# Side-chain changes in a nanobody designed against a peptidase S24/S26A/S26B/S26C domain-containing protein

The starting design was a 126-residue nanobody, modelled against strands, loops and a helical segment of a peptidase S24/S26A/S26B/S26C domain-containing protein.

Target sequence: MRVQYLGPALPEFLPQSIELDANLLSPMRYLVEVHDEAGVEGDVIEGDLLVVDESRPIQHDDLVIVQSEDALRVFRCHRMGGRLLLIPTVRPSESVFASAAECRGVVVHRARLAIS

Starting nanobody: QVQLVESGGGPVEAGGSLRLSCAASGRTSKLVSLAWFRQAPGKEREFLSVLNWLNDYTSIADSVKGRFTMSRDPAKITVYLQMNGLKPEDTAVYYCAAGNRPAAAYYMDADDVDDWGQGTQVTVSS

In silico complex, binder last:
């Protein structure tokens, strides 16, 4: 599932139709938008706004952003058909990173356009 | 670490133009942004412009807007600073800077810079 980088987690980079609680905005966080149609299991669909925290340790079942070349993608820490992400969960100084993919943070919030 | 090499500086007459280049090499897989700063004698480093590699966003400081333009080479990790209408006040050492943090990519403070170039001198004579 591809995501598009929107910018730092600051009010001026929010899509106009989405408002976030101010406590979600932080110098260690950034915004992405889901752009690919993918399976909707795990509650992420095209058009979702994701708040990503680049300082947070990866935990089991986290959604994580991975940079591959010039593209950002979101993964849950599971085996996903054809994609296998091996990310240390605790004490990164004691771990071995997977060679080709780089983690760029953990999703801490998902916002979706509300229908009133 | 990302290694940054600036080039294109030198003496120029007031009203003239220069084009600075910055080539990035080394561990560029985490590179998010490249920026230009300058430092005049006796002054703090001044942010000039930033280019984000993830979405091609650019920003330029108000002090040089309309005269300076930042761009990138589509084939390699290289950015340019086109400087037009140069004034004696533009005399400074110009630095390329690299940022690896998506959260800091648009508001690059000097404290958010992960790697600095050595700088290139620009001297504008009146």
């Amino acid at each position: 599932m591809r995501v598009q980088y929107l910018g730092p987690a600051l009010p001026e980079f929010l899509p106009q139709s989405i408002e976030l609680d101010a406590n979600l905005l932080s110098p260690m966080r950034y915004l992405v938008e889901v752009h690919d149609e993918a399976g909707v299991e795990g509650d992420v669909i095209e058009g979702d706004l994701l708040v990503v925290d680049e300082s947070r340790p990866i935990q089991h079942d986290d959604l994580v952003i991975v940079q591959s070349e010039d593209a950002l993608r979101v993964f849950r820490c599971h085996r996903m058909g054809g994609r296998l992400l091996l990310i240390p969960t605790v004490r990164p100084s004691e771990s071995v990173f997977a060679s080709a993919a780089e983690c760029r943070g953990v999703v801490v919030h998902r916002a979706r356009l509300a229908i009133s | 670490q990302v290694q940054l090499v600036e080039s294109g500086g030198g003496p120029v007459e007031a009203g003239g133009s220069l084009r600075l280049s910055c080539a990035a090499s080394g561990r560029t897989s985490k590179l998010v942004s490249l920026a230009w700063f300058r430092q005049a004698p006796g002054k703090e480093r001044e942010f000039l412009s930033v280019l984000n590699w993830l979405n091609d966003y650019t920003s330029i400081a108000d002090s040089v807007k309309g005269r300076f333009t930042m761009s990138r080479d589509p084939a390699k990790i290289t950015v340019y600073l086109q400087m037009n209408g140069l004034k004696p006040e533009d005399t400074a050492v110009y630095y390329c800077a690299a940022g690896n943090r998506p959260a800091a990519a648009y508001y690059m403070d000097a404290d958010d810079v992960d790697d600095w170039g050595q700088g290139t001198q620009v001297t504008v004579s009146s």

Numbering is sequential along each chain and follows no antibody scheme. The nanobody leaned mainly on its third binding loop, CDR3: P102 sat against target Y5, Y30 and R104, R101 formed a salt bridge with target E54, and Y106 and Y107 reached target F13. In CDR2, N52, L54 and N55 gathered around target Y5, while K30 of CDR1 lay near the like-charged target R104. All structures and binding outcomes here were computed, not measured.

## 1. V32→P/N55→S/N100→Q/Y107→W

With V32→P/N55→S/N100→Q/Y107→W, the design was far less likely to bind, by the model, than the starting baseline. N55 had hydrogen-bonded to the backbone of target Y5, the N100 backbone had bonded to target R104, and Y107 had covered target L10 and F13. V32 had only grazed target R104. No reliable pose emerged, and no single change could be blamed.

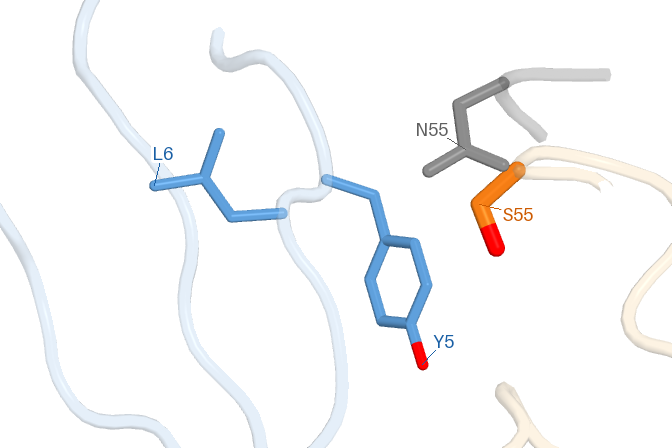
N55→S near target Y5 and L6, with the old side chain gray, the new one orange and target residues blue. Each close-up shows one of several predicted models, with close polar atoms joined by dashes; the discussion ignores those that don't recur across predictions.

## 2. N52→F

N52→F alone was expected to give a much weaker binder. The small amide had rested against target Y5, and the design carrying phenylalanine could not be placed with confidence. The ring may have been hard to accommodate among these neighbors.

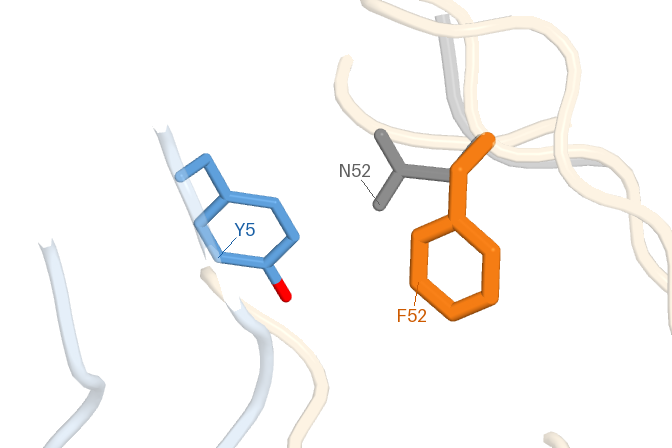
N52→F laid onto the earlier pose, beside target Y5.

## 3. P102→F

The P102→F design was expected to be a stronger binder and became the baseline. F102 kept proline's contacts with target Y5, Y30 and R104, reached target L72 and added a backbone hydrogen bond to target E54. The larger ring probably filled this site better, and phenylalanine also has the backbone NH that proline lacks. As the pose shifted, A105 met target P8 and Y106 met target L10, although K30 lost its bond to target R104 and CDR2 lost some packing on target Y5.

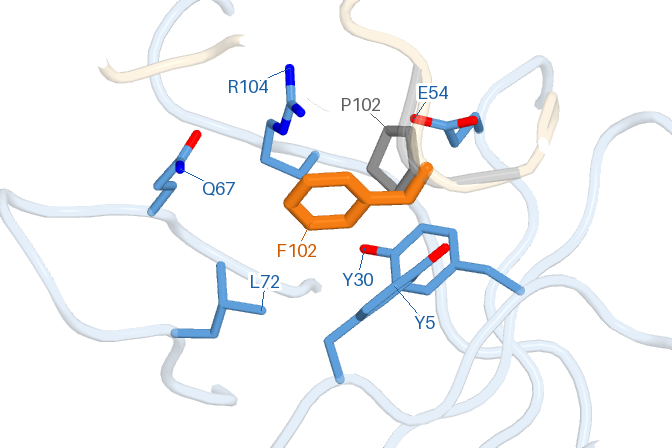
P102→F among target Y5, Y30, E54, Q67, L72 and R104.

## 4. N52→D/Y57→M/R101→Y/F102→K

N52→D/Y57→M/R101→Y/F102→K made binding far less likely, by the model, and yielded no dependable pose. N52 had hydrogen-bonded to target Y5, Y57 had touched target F13, and R101 had engaged target P27 and M28. A lysine in the largely nonpolar site of F102, near positive target R104, was a plausible liability but was not tested alone.

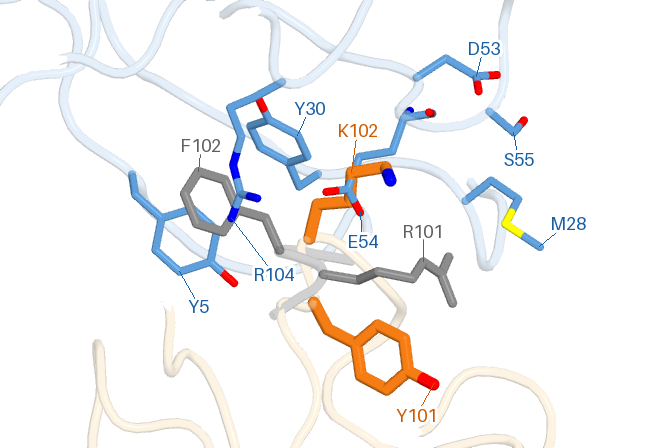
F102→K and R101→Y laid onto the earlier pose, near target Y5, M28, Y30, E54 and R104.

## 5. F102→S

A much weaker binder was expected from F102→S. Its placement was uncertain, presumably because a small polar side chain could not replace the ring's packing against target Y5, Y30, L72 and R104.

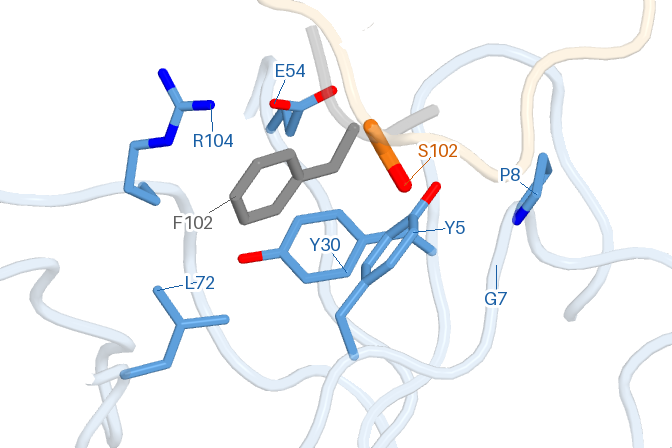
F102→S laid onto the earlier pose, near target Y5, Y30, E54, L72 and R104.

## 6. D109→S

D109→S left the design about as likely to bind, by the model, and was not kept. Neither residue made a lasting contact with the target, consistent with the charge mattering little here.

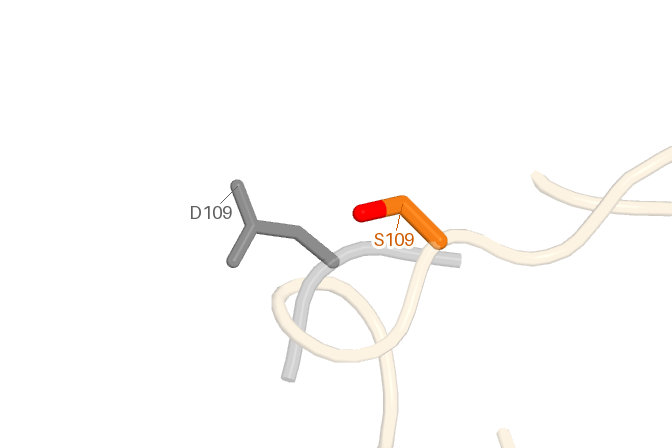
D109→S, with no target residue close enough to draw.

## 7. F102→T

The F102→T design was expected to be a far weaker binder and had no convincing pose. Threonine carries one more methyl group than serine, but that apparently fell short of filling the space between target Y5, Y30 and L72.

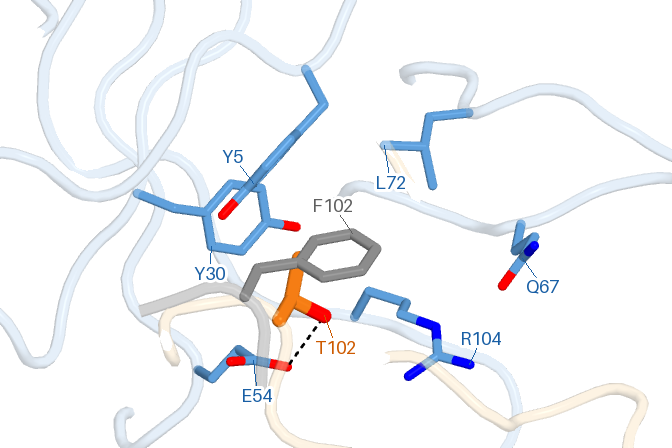
F102→T among target Y5, Y30, E54, Q67, L72 and R104.

## 8. A104→L

A104→L made the design more likely to bind, by the model, and was carried forward. Alanine had made no persistent contact, whereas leucine brushed target P8. Elsewhere, the S29 backbone gained a hydrogen bond to target Q67. These modest additions explained the gain only in part.

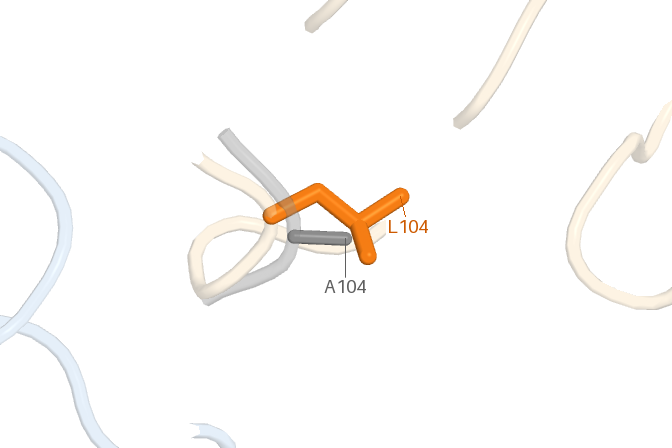
A104→L, with no target residue close enough to draw.

## 9. S29→N/N52→Y/F102→Y/A105→I

Combining S29→N/N52→Y/F102→Y/A105→I was expected to produce a weaker binder. Y102 preserved the phenylalanine contacts and added a hydrogen bond to target Q67, but position 29 lost its own bond to that residue. Y52 traded a hydrogen bond with target Y5 for packing, I105 lost touch with target P8, and Y106 lost its packing on target L10 and its bond to target E12. Together, the losses seemed to outweigh the gains.

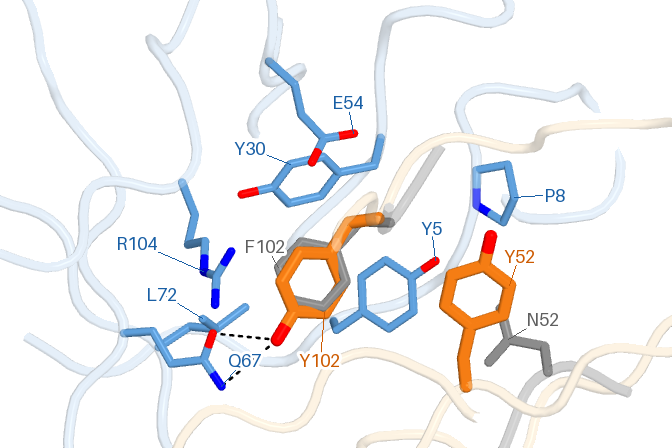
F102→Y and N52→Y near target Y5, P8, Y30, Q67, L72 and R104.

## 10. S29→L/N55→S/F102→K/Y106→Q

After S29→L/N55→S/F102→K/Y106→Q, binding was much less likely, by the model. No trustworthy pose remained. The changes removed the F102 ring, the Y106 ring that had lain against target L10 and E12, and the N55 amide that had bonded to the backbone of target L6. Any of these could have contributed.

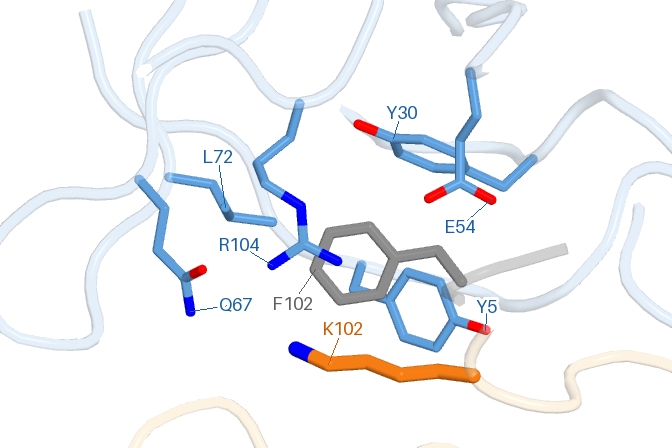
F102→K laid onto the earlier pose, among target Y5, Y30, E54, L72 and R104.

## 11. V32→I/N52→F/Y57→V/S59→Y

The design carrying V32→I/N52→F/Y57→V/S59→Y was expected to be a stronger binder and replaced the baseline. In a shifted pose, I32 pressed against target R104, and F52 lay on target Y5 and P8 in place of a hydrogen bond. V57 touched target Y5 and F13, while Y59 covered target L10, E12 and F13, where serine had made no stable contact.

K30 also gained a salt bridge with target E102, L54 moved from target Y5 to L72, and S29 lost its bond to target Q67. Broader nonpolar packing probably helped, though this comparison could not apportion credit. N52→F had fared badly in design 2, so its effect appeared to depend on its surroundings.

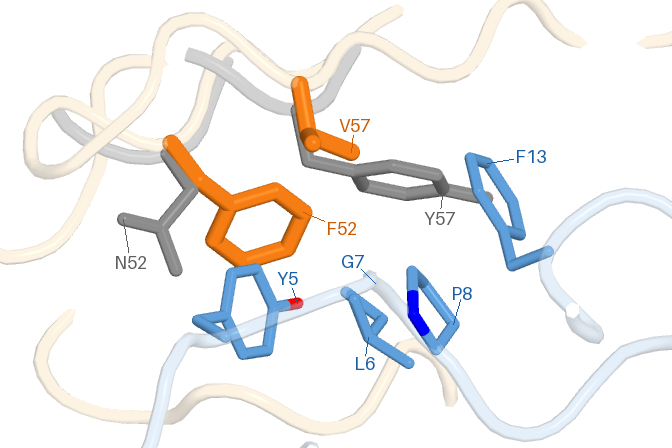
Y57→V and N52→F, with the old binder laid onto the new pose, near target Y5, L6, G7, P8 and F13.

## 12. N55→R/V57→W/Y59→P/A103→S

N55→R/V57→W/Y59→P/A103→S left the design far less likely to bind, by the model, and its pose unresolved. Bulky residues replaced N55 and V57 beside target Y5, proline removed the ring covering target L10 and F13, and serine added a hydroxyl where A103 had fitted against target M28 and R29. Crowding and lost packing were both possible causes.

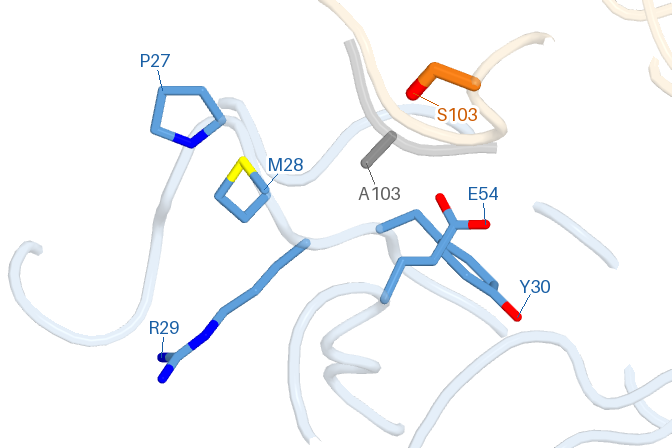
A103→S laid onto the earlier pose, near target P27, M28, R29, Y30 and E54.

## 13. K30→N/N55→M/F102→Y/A103→W

With K30→N/N55→M/F102→Y/A103→W, a much weaker binder was expected, and no credible pose was found. The changes removed the charge paired with target E102 and the amide bonded to target Y5. Tryptophan may also have been too large beside target M28 and R29. Y102 had kept its contacts in design 9, making it a less obvious suspect.

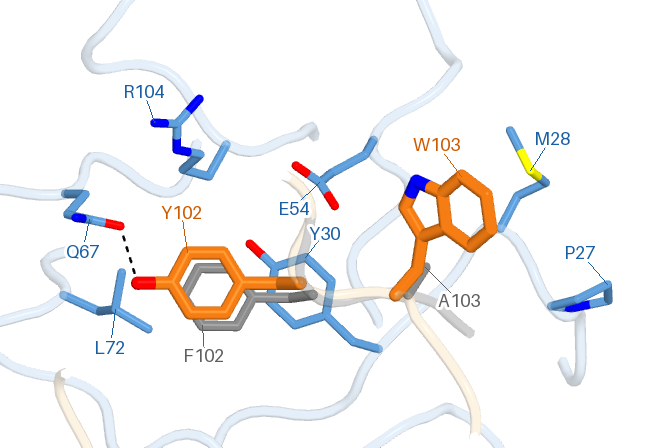
F102→Y and A103→W near target P27, M28, Y30, E54, L72 and R104.

## 14. A105→N

The A105→N design was expected to bind about as strongly as the baseline, which stayed in place. Both residues touched target P27 and M28 and formed a backbone-to-backbone hydrogen bond with target P27, which may explain the tolerance. V57 gained contact with target L6, while Y106 lost the contacts it had by then formed with target M28 and E54.

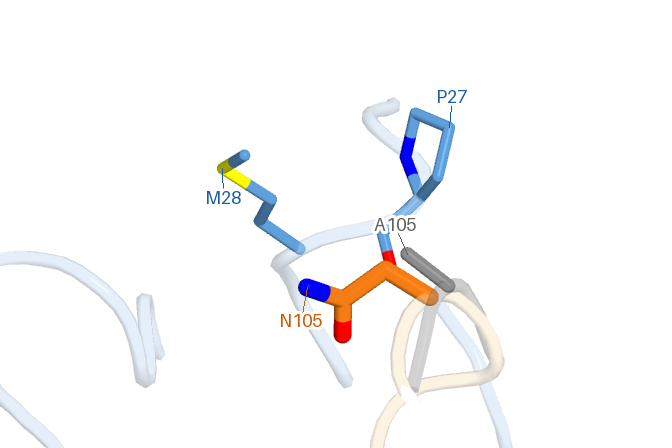
A105→N beside target P27 and M28.

## 15. F52→N

The reversion F52→N made binding far less likely, by the model. Asparagine recovered its hydrogen bond to target Y5 but gave up the packing on target Y5 and P8. The pose shifted, separating K30 from target E102, I32 from target R104 and L54 from target L72. This single change showed that F52 mattered in this baseline, perhaps by holding the pose that allowed those other contacts.

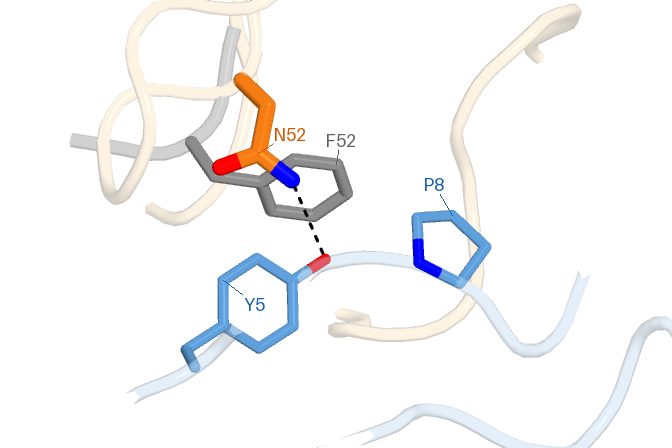
F52→N beside target Y5 and P8.

## The resulting design and the target's preferences

Design 11 was the best overall, carrying V32→I/N52→F/Y57→V/S59→Y/P102→F/A104→L. It was expected to be a far stronger binder than the starting design, and its interface was predicted with confidence.

Final nanobody: QVQLVESGGGPVEAGGSLRLSCAASGRTSKLISLAWFRQAPGKEREFLSVLFWLNDVTYIADSVKGRFTMSRDPAKITVYLQMNGLKPEDTAVYYCAAGNRFALAYYMDADDVDDWGQGTQVTVSS

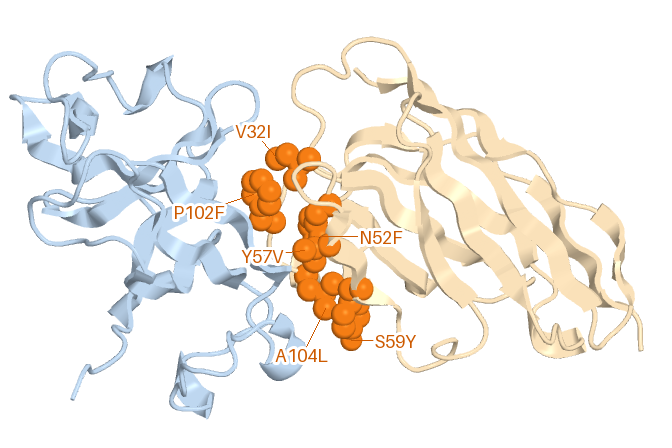
The whole final complex, with the target pale blue, the binder pale orange and side chains that differ from the start as orange spheres.

The predictions favored two aromatic anchors around target Y5: F102, which also met target Y30, L72 and R104, and F52, which also met target P8. F52 was favored only in the later setting, having arrived with nonpolar I32 and V57 and with Y59 over target L10 and F13. Leucine was preferred to alanine at binder position 104, near target P8. The modelled interface also drew on positive K30 opposite target E102, the N55 amide at the backbone of target Y5 and a small A103 against target M28 and R29, although none was changed alone.

The predictions argued against small polar residues at binder position 102 and against restoring N52 once the surrounding packing was established. Lysine at binder position 102 and bulky residues at 55 or 103 appeared only in unfavorable combinations, so those warnings were less certain. A105→N and D109→S were tolerated but brought no predicted benefit.